Mutating a minibinder against a MATH domain

The target was a MATH domain-containing protein from Eumetazoa. The site lay mainly along its beta strands, which offered backbone hydrogen bonds and hydrophobic side chains, with charged residues nearby. All structures and binding effects described here came from computation, not experiment.

Target sequence: MDEESREYLSLYLLLINCGSKSEARAKFKFSILNAKREETKAMESQRAYRFVQGKDWGFKKFIRRDVLMDEASGLLPNDRLTIVCEVSML

Starting binder, 86 residues: RPPPEPAVYVVEVPGSLRAARREARRLRREYRRVRRALAREAEERLQLADRLEREGLTLYFPLPPLPRRGRRPVRLVVRAVYPPPQ

In silico complex, binder last:
């Protein structure tokens, strides 16, 4: 874990099984639902990525720890983070 | 040929390393209770988990299977990496 990533929660989408012997191509997006059920802090892939069994893609710097832990953000009701993950298979 | 529609998943995860450690310990206790005949293996897993907690923690959140047209579903997991304590 490098120095900059020590300050972030990282999120990745991991392919366990694509049901075939080849690959899956997908676009993906992670965001956080705030207390008002609004999506915020969205990060999305700028293109489709190739997934094979055991491969992940994602965002090493998804959200800073200090932003996440700031009570003013309203992102951690009951110390729980609600993630929306959108996946578009090609 | 219609464009692919995105699958949307809502996943609740621990919000901090402290919360993630509580979740990991709870799951380990439940596993140990159910599988006491594998006590040796459980001890080895606890030692590995303790080392990972000192260096940060990775948790895996399986998603419901993603259906595909005329094919077996795709299985995906969200991998969350919590940084170590400051």
């Amino acid at each position: 874990m490098d120095e900059e990533s020590r300050e972030y929660l990282s999120l990745y989408l991991l392919l366990i099984n694509c049901g075939s012997k080849s690959e899956a191509r997908a676009k993906f997006k992670f965001s956080i639902l705030n207390a008002k059920r609004e999506e915020t802090k969205a990060m999305e892939s700028q293109r489709a990525y190739r997934f094979v069994q055991g491969k992940d893609w994602g965002f090493k710097k998804f959200i800073r720890r200090d932003v996440l832990m700031d009570e003013a953000s309203g992102l951690l009701p009951n110390d729980r983070l609600t993630i929306v993950c959108e996946v578009s298979m090609l | 040929r219609p464009p692919p529609e995105p699958a949307v998943y809502v996943v609740e995860v621990p919000g901090s390393l402290r919360a993630a450690r509580r979740e990991a310990r709870r799951l380990r206790r439940e596993y140990r209770r159910v599988r006491r005949a594998l006590a040796r293996e459980a001890e080895e897993r606890l030692q590995l988990a303790d080392r990972l907690e000192r260096e940060g923690l990775t948790l895996y959140f399986p998603l419901p299977p993603l259906p595909r047209r005329g094919r077996r579903p795709v299985r995906l997991v969200v991998r969350a990496v919590y940084p170590p304590p400051q």

The binder's first strand paired with the target from Leu81 to Val87, and its third strand from Ser10 to Asn17. Each mutant was made from the best design so far, called the baseline, and compared with it. Mutations always refer to the binder.

The first mutant, p.Ala80His, was predicted to bind much more weakly. The third-strand alanine had lain just within reach of target Leu9, Ser10 and Leu11, and with histidine no reliable complex emerged. The ring may have been too large for that space.

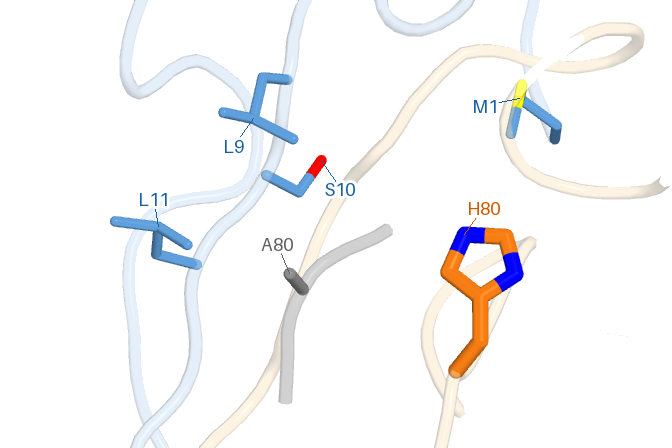
p.Ala80His laid onto the baseline pose near target Leu9, Ser10 and Leu11, with the old side chain gray, the new one orange and target residues blue. The close-ups each come from a single predicted structure, whose polar contacts are dashed; the text counts only contacts that most of the models share.

Combining p.Val13Tyr, p.Ala19Tyr and p.Leu76Tyr gave a far poorer predicted binder. Leu76 had nestled against target Leu13, Leu15 and Val87, whereas Tyr76 left Val87 and reached Phe51 and Met89. Tyr13 moved its packing from target Leu81 to Ile83, and Tyr19 remained marginal. The binder shifted and lost its Arg22 salt bridge to target Asp79, perhaps to accommodate the added bulk.

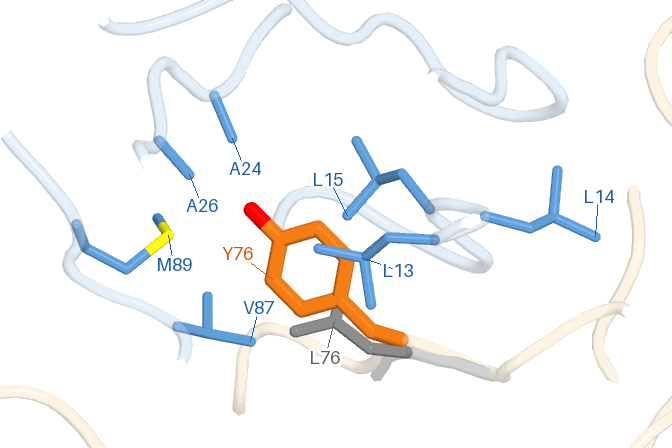
p.Leu76Tyr with target Leu13, Leu15, Val87 and Met89.

With p.Val10Ile, p.Val78Pro and p.Arg79Ala, predicted binding was much weaker. The complex could not be modelled with confidence. Val10 had made little contact, but Val78 had rested on target Phe30, and Arg79 had formed a salt bridge with target Asp56. Proline suits strands poorly, although its effect was not isolated.

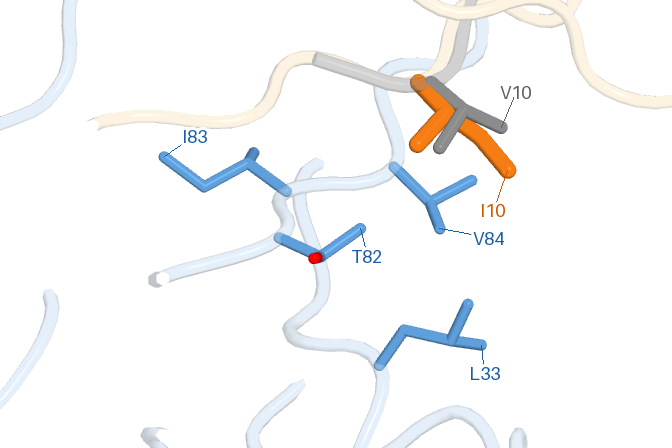
p.Val10Ile near target Leu33, Thr82, Ile83 and Val84.

Alone, p.Arg79Gln left predicted binding essentially unchanged. Glutamine kept the backbone pairing with target Tyr12 and lay against Tyr12, Leu14 and Asp56. This packing may have offset the lost salt bridge. The starting design remained the baseline.

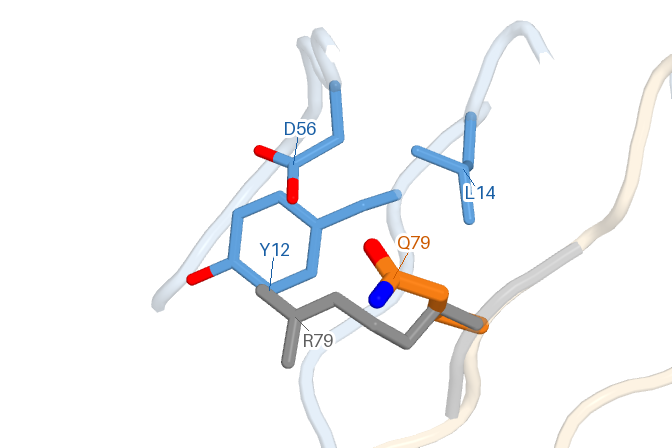
p.Arg79Gln with target Tyr12, Leu14 and Asp56.

The mutant carrying p.Glu5Thr, p.Leu76Gln and p.Val81Ile was a much poorer predicted binder, with no dependable placement. Glu5 had been peripheral, and Val81 had touched target Ser10 and Tyr12. A polar amide in the hydrophobic seat of Leu76 was a plausible, unproven cause.

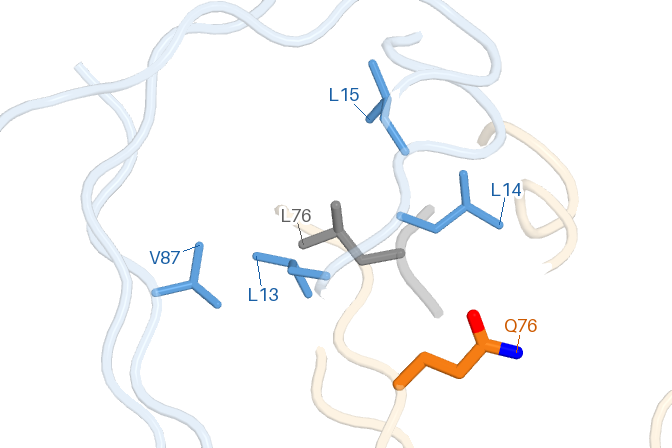
p.Leu76Gln laid onto the baseline pose near target Leu13, Leu15 and Val87.

Next, p.Leu52Arg was predicted to bind more tightly and became the baseline. This second-helix leucine had made no lasting contact, and arginine only grazed target Met1, so the benefit was probably indirect. Binder Glu23 replaced Glu12 as the salt-bridge partner of target Arg80, while binder Leu38 and Ala42 gained contact with target Ile16 and Gly54, respectively.

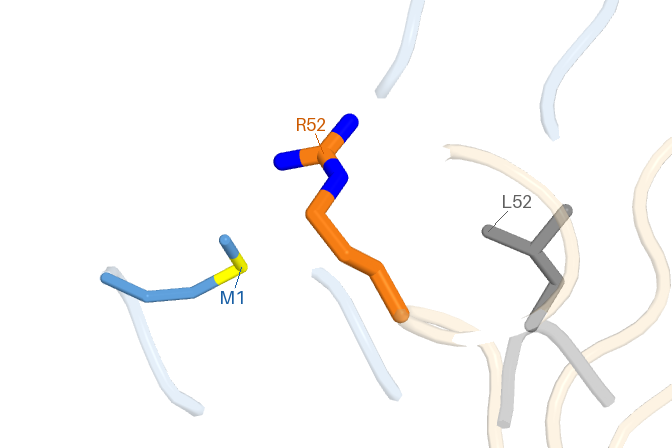
p.Leu52Arg near target Met1, with the old binder laid onto the new pose.

Together, p.Glu12Arg, p.Val13Leu and p.Tyr60Arg weakened predicted binding. In the first strand, Arg12 lost a hydrogen bond to target Arg80 and sat near target Arg37, where like charges could repel. Leu13 added contact with target Ile83, but Arg60 largely gave up the tyrosine's contact with target Leu14.

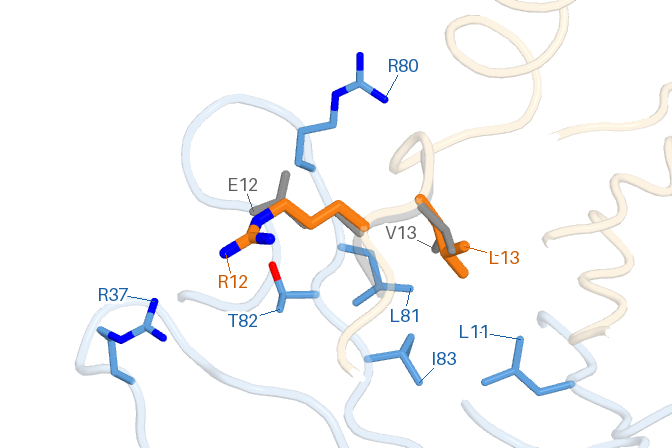
p.Val13Leu and p.Glu12Arg with target Arg37, Arg80, Leu81, Thr82 and Ile83.

The p.Leu46Pro mutant was predicted to bind about as well as the baseline and was not kept. Leucine had only brushed target Leu14, and proline made no sustained contact. Binder Leu38 now reached that target residue, possibly compensating.

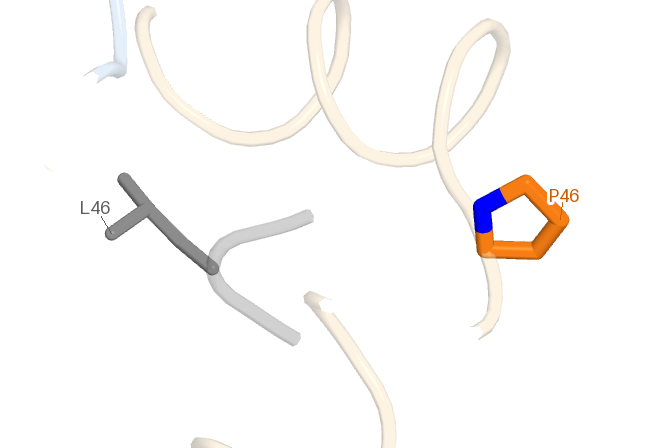
p.Leu46Pro, with the old binder laid onto the new pose and no target residue close enough to draw.

The mutation p.Glu12Ile produced a far poorer predicted binder. Glutamate had touched target Thr82 and used its backbone to hydrogen-bond with target Arg80, while the mutant had no trustworthy pose. An acidic side chain may have suited this neighborhood of target arginines better than a hydrophobic one.

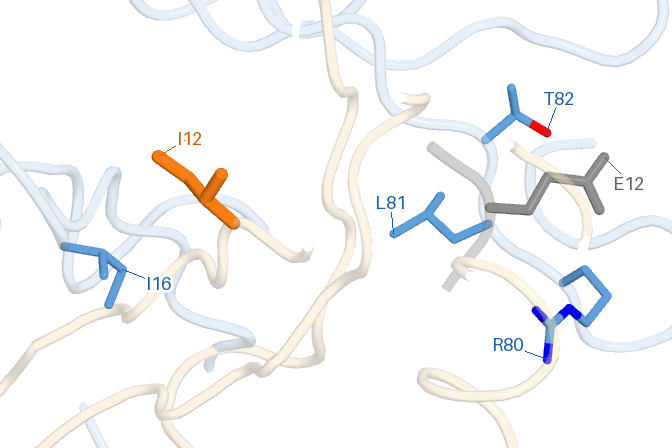
p.Glu12Ile laid onto the baseline pose near target Arg80, Leu81 and Thr82.

With p.Val78Tyr, the binder was predicted to bind more weakly. Tyrosine kept valine's contact with target Phe30 and added Leu11, Leu13, Ile83 and Cys85, but binder Leu76 lost target Leu13. The extra contacts may have reflected crowding more than a good fit.

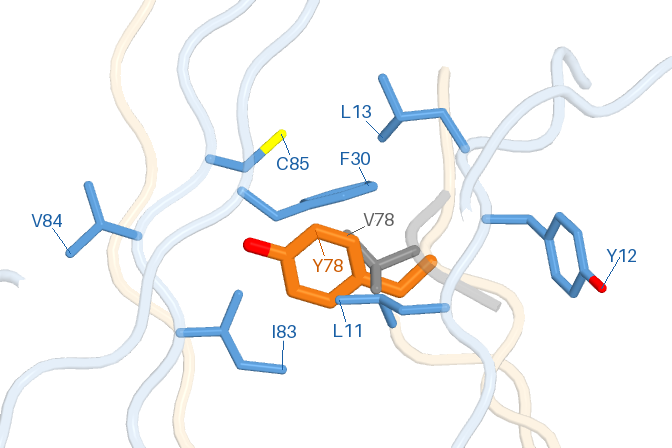
p.Val78Tyr among target Leu11, Leu13, Phe30, Ile83 and Cys85.

The combination of p.Val8Thr, p.Glu53Asn and p.Pro67Arg was predicted to bind much more tightly, and all three were carried into the new baseline. Thr8 lay against target Glu86 as valine had, offering a more polar neighbor. Asn53, in a loop, gained contact with target Met1, while position 67 still had no regular partner. Elsewhere, binder Arg45 formed a salt bridge with target Asp56, and binder Leu66 reached target Val87. The gain could not be assigned to any one mutation.

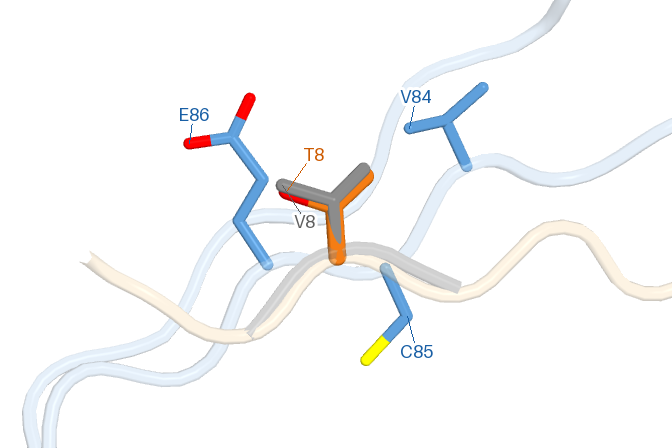
p.Val8Thr with target Val84, Cys85 and Glu86.

Introducing p.Leu66Phe, p.Leu76Val and p.Pro83Leu made predicted binding far weaker and left the pose uncertain. Leu66 had covered target Val87 and Met89, Leu76 had filled its hydrophobic seat, and Pro83 had met target Arg6, Tyr8 and Arg65. All three replacements were nonpolar, suggesting that shape mattered in at least one place.

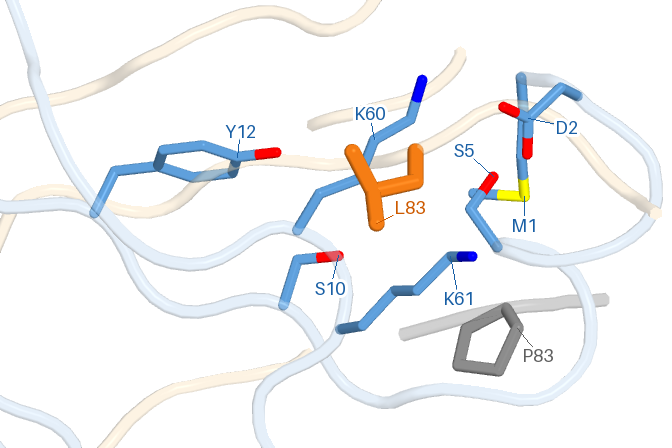
p.Pro83Leu laid onto the baseline pose near target Met1, Asp2, Ser5, Ser10 and Tyr12.

The p.Arg79Lys mutant was a poorer predicted binder. Lysine preserved both the pairing with target Tyr12 and the salt bridge to target Asp56, but binder Arg45 lost its bonds to target Gly54 and Asp56. A substitution that conserved charge had apparently disturbed a neighbor.

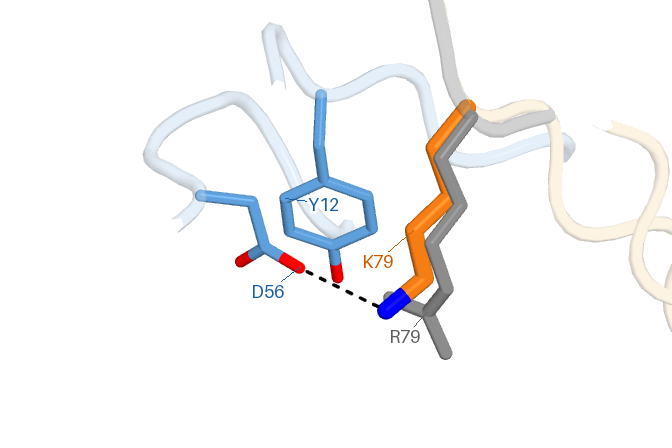
p.Arg79Lys with target Tyr12 and Asp56.

Weaker binding was predicted for p.Tyr9Leu with p.Val74Ala and p.Gln86Lys. Leu9 kept its strand pairing but no longer covered target Val87. Ala74 scarcely reached target Cys18 and Met89, which valine had contacted, and Lys86 drew away from target Arg65. Thinner packing at all three positions was a likely explanation.

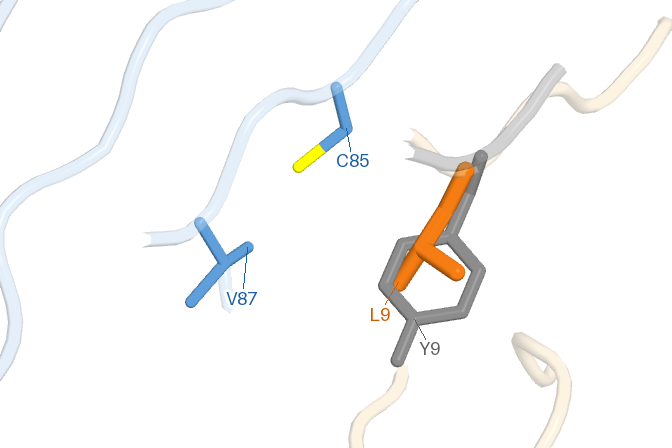
p.Tyr9Leu with target Cys85 and Val87.

On its own, p.Arg45Gln was predicted to bind more weakly. From the second helix, arginine had hydrogen-bonded to the backbone of target Gly54 and paired with target Asp56. The shorter, neutral glutamine only skimmed Gly54, suggesting that reach and positive charge were useful here.

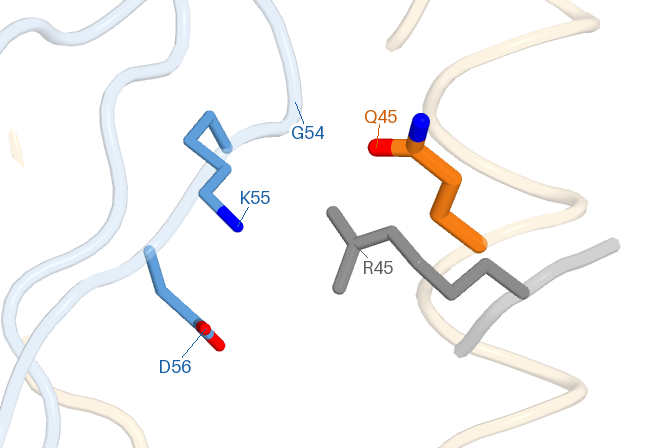
p.Arg45Gln with target Gly54, Lys55 and Asp56.

A much poorer predicted binder resulted from p.Arg79His. Histidine kept the backbone pairing, touched target Tyr12 and Leu14, and exchanged the salt bridge to target Asp56 for a hydrogen bond. Binder Ala37 also lost its hydrogen bond to target Gln53. Charge alone could not explain the series, since glutamine had been tolerated on an earlier baseline and lysine had done worse than arginine on this one.

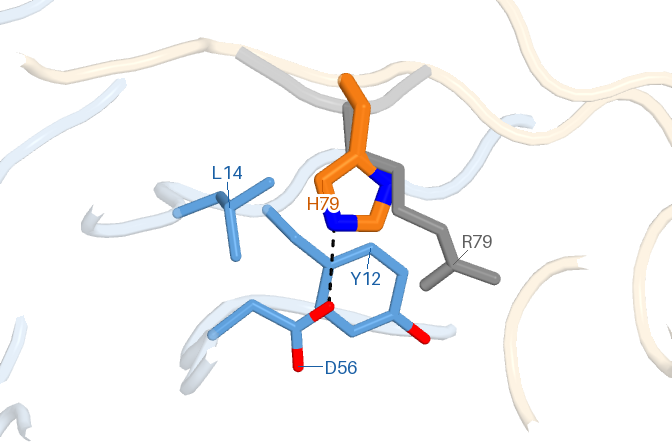
p.Arg79His with target Tyr12, Leu14 and Asp56.

For p.Asn53Trp, predicted binding was far weaker. Tryptophan abandoned target Met1 and only just reached target Ser5, while binder Thr8 and Arg45 lost their interactions with target Glu86 and Asp56, respectively. The large ring may have unsettled the interface beyond its own loop.

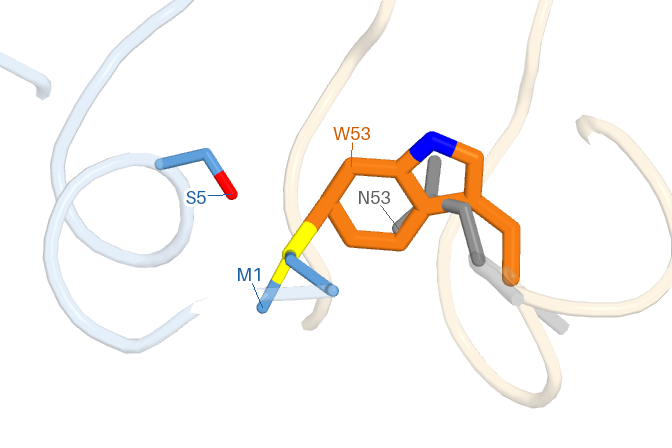
p.Asn53Trp near target Met1 and Ser5.

The mutant with p.Arg45Val, p.Leu46Ala and p.Arg75Tyr was predicted to bind more weakly. Val45 traded the bonds to target Gly54 and Asp56 for contact with target Leu14, which Ala46 relinquished. Tyr75 kept its strand pairing and added packing against target Ile16. The result agreed with the earlier cost of removing Arg45, without isolating it.

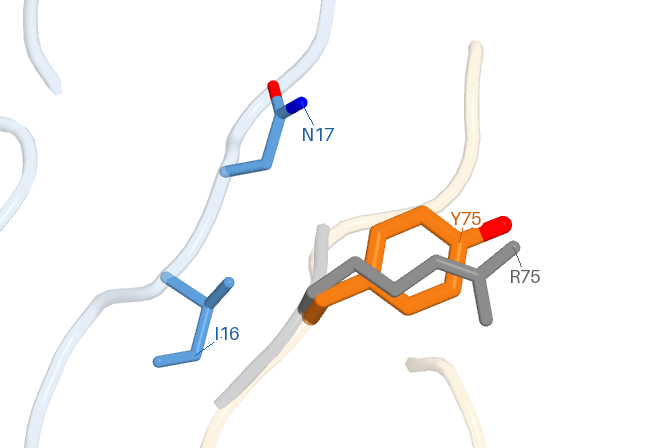
p.Arg75Tyr with target Ile16 and Asn17.

Predicted binding was much weaker with p.Leu38Arg, p.Asn53Val and p.Val77Met. Met77 retained valine's contacts with target Leu14 and Ile16, but Arg38 and Val53 had no consistent partners. Binder Ala37, Ala42 and Arg45 all lost contacts around target Gln53 and Gly54, suggesting that the helices had loosened there.

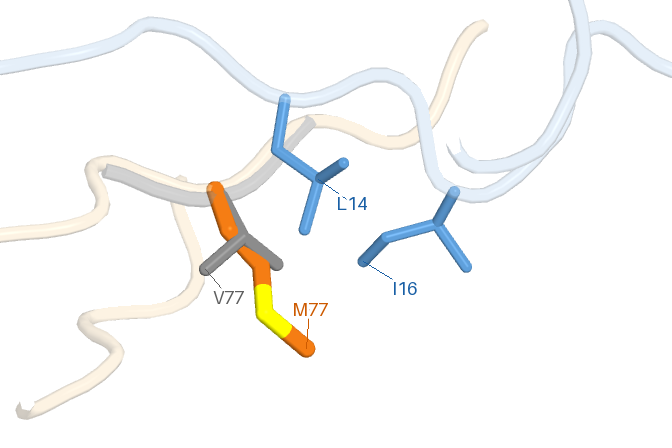
p.Val77Met with target Leu14 and Ile16.

The best design overall carried p.Val8Thr, p.Leu52Arg, p.Glu53Asn and p.Pro67Arg. It was predicted to bind much more tightly than the starting design, through a confidently modelled interface.

Final sequence: RPPPEPATYVVEVPGSLRAARREARRLRREYRRVRRALAREAEERLQLADRRNREGLTLYFPLPPLRRRGRRPVRLVVRAVYPPPQ

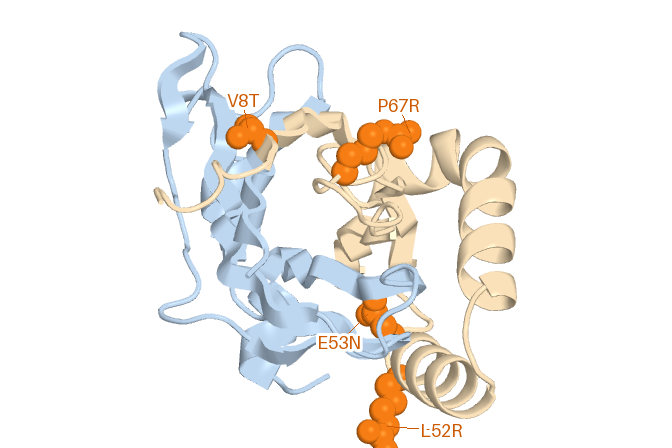
The final complex, with the target pale blue, the binder pale orange and side chains that differ from the start as orange spheres.

For this target, the predictions favored a binder that paired its first and third strands with the target's and kept their side chains closely fitted. That meant alanine at binder position 80, valine at 78 against target Phe30, and leucine at 76 against target Leu13, Leu15 and Val87. The evidence for Leu76, and for the packing of binder Tyr9, Leu66, Val74 and Pro83, came only from combined mutations.

Among polar binder residues, the predictions favored Glu12 near the target's arginines and Arg45 beside target Gly54 and Asp56. Arginine suited position 79, although glutamine matched it in the starting design. Arg52 and the compact Asn53 were favored near target Met1, with Thr8 and Arg67 supported only in combination with Asn53. The predictions argued against bulky rings at 53, 78 and 80, isoleucine at 12, lysine or histidine at 79, and removing the positive charge at 45.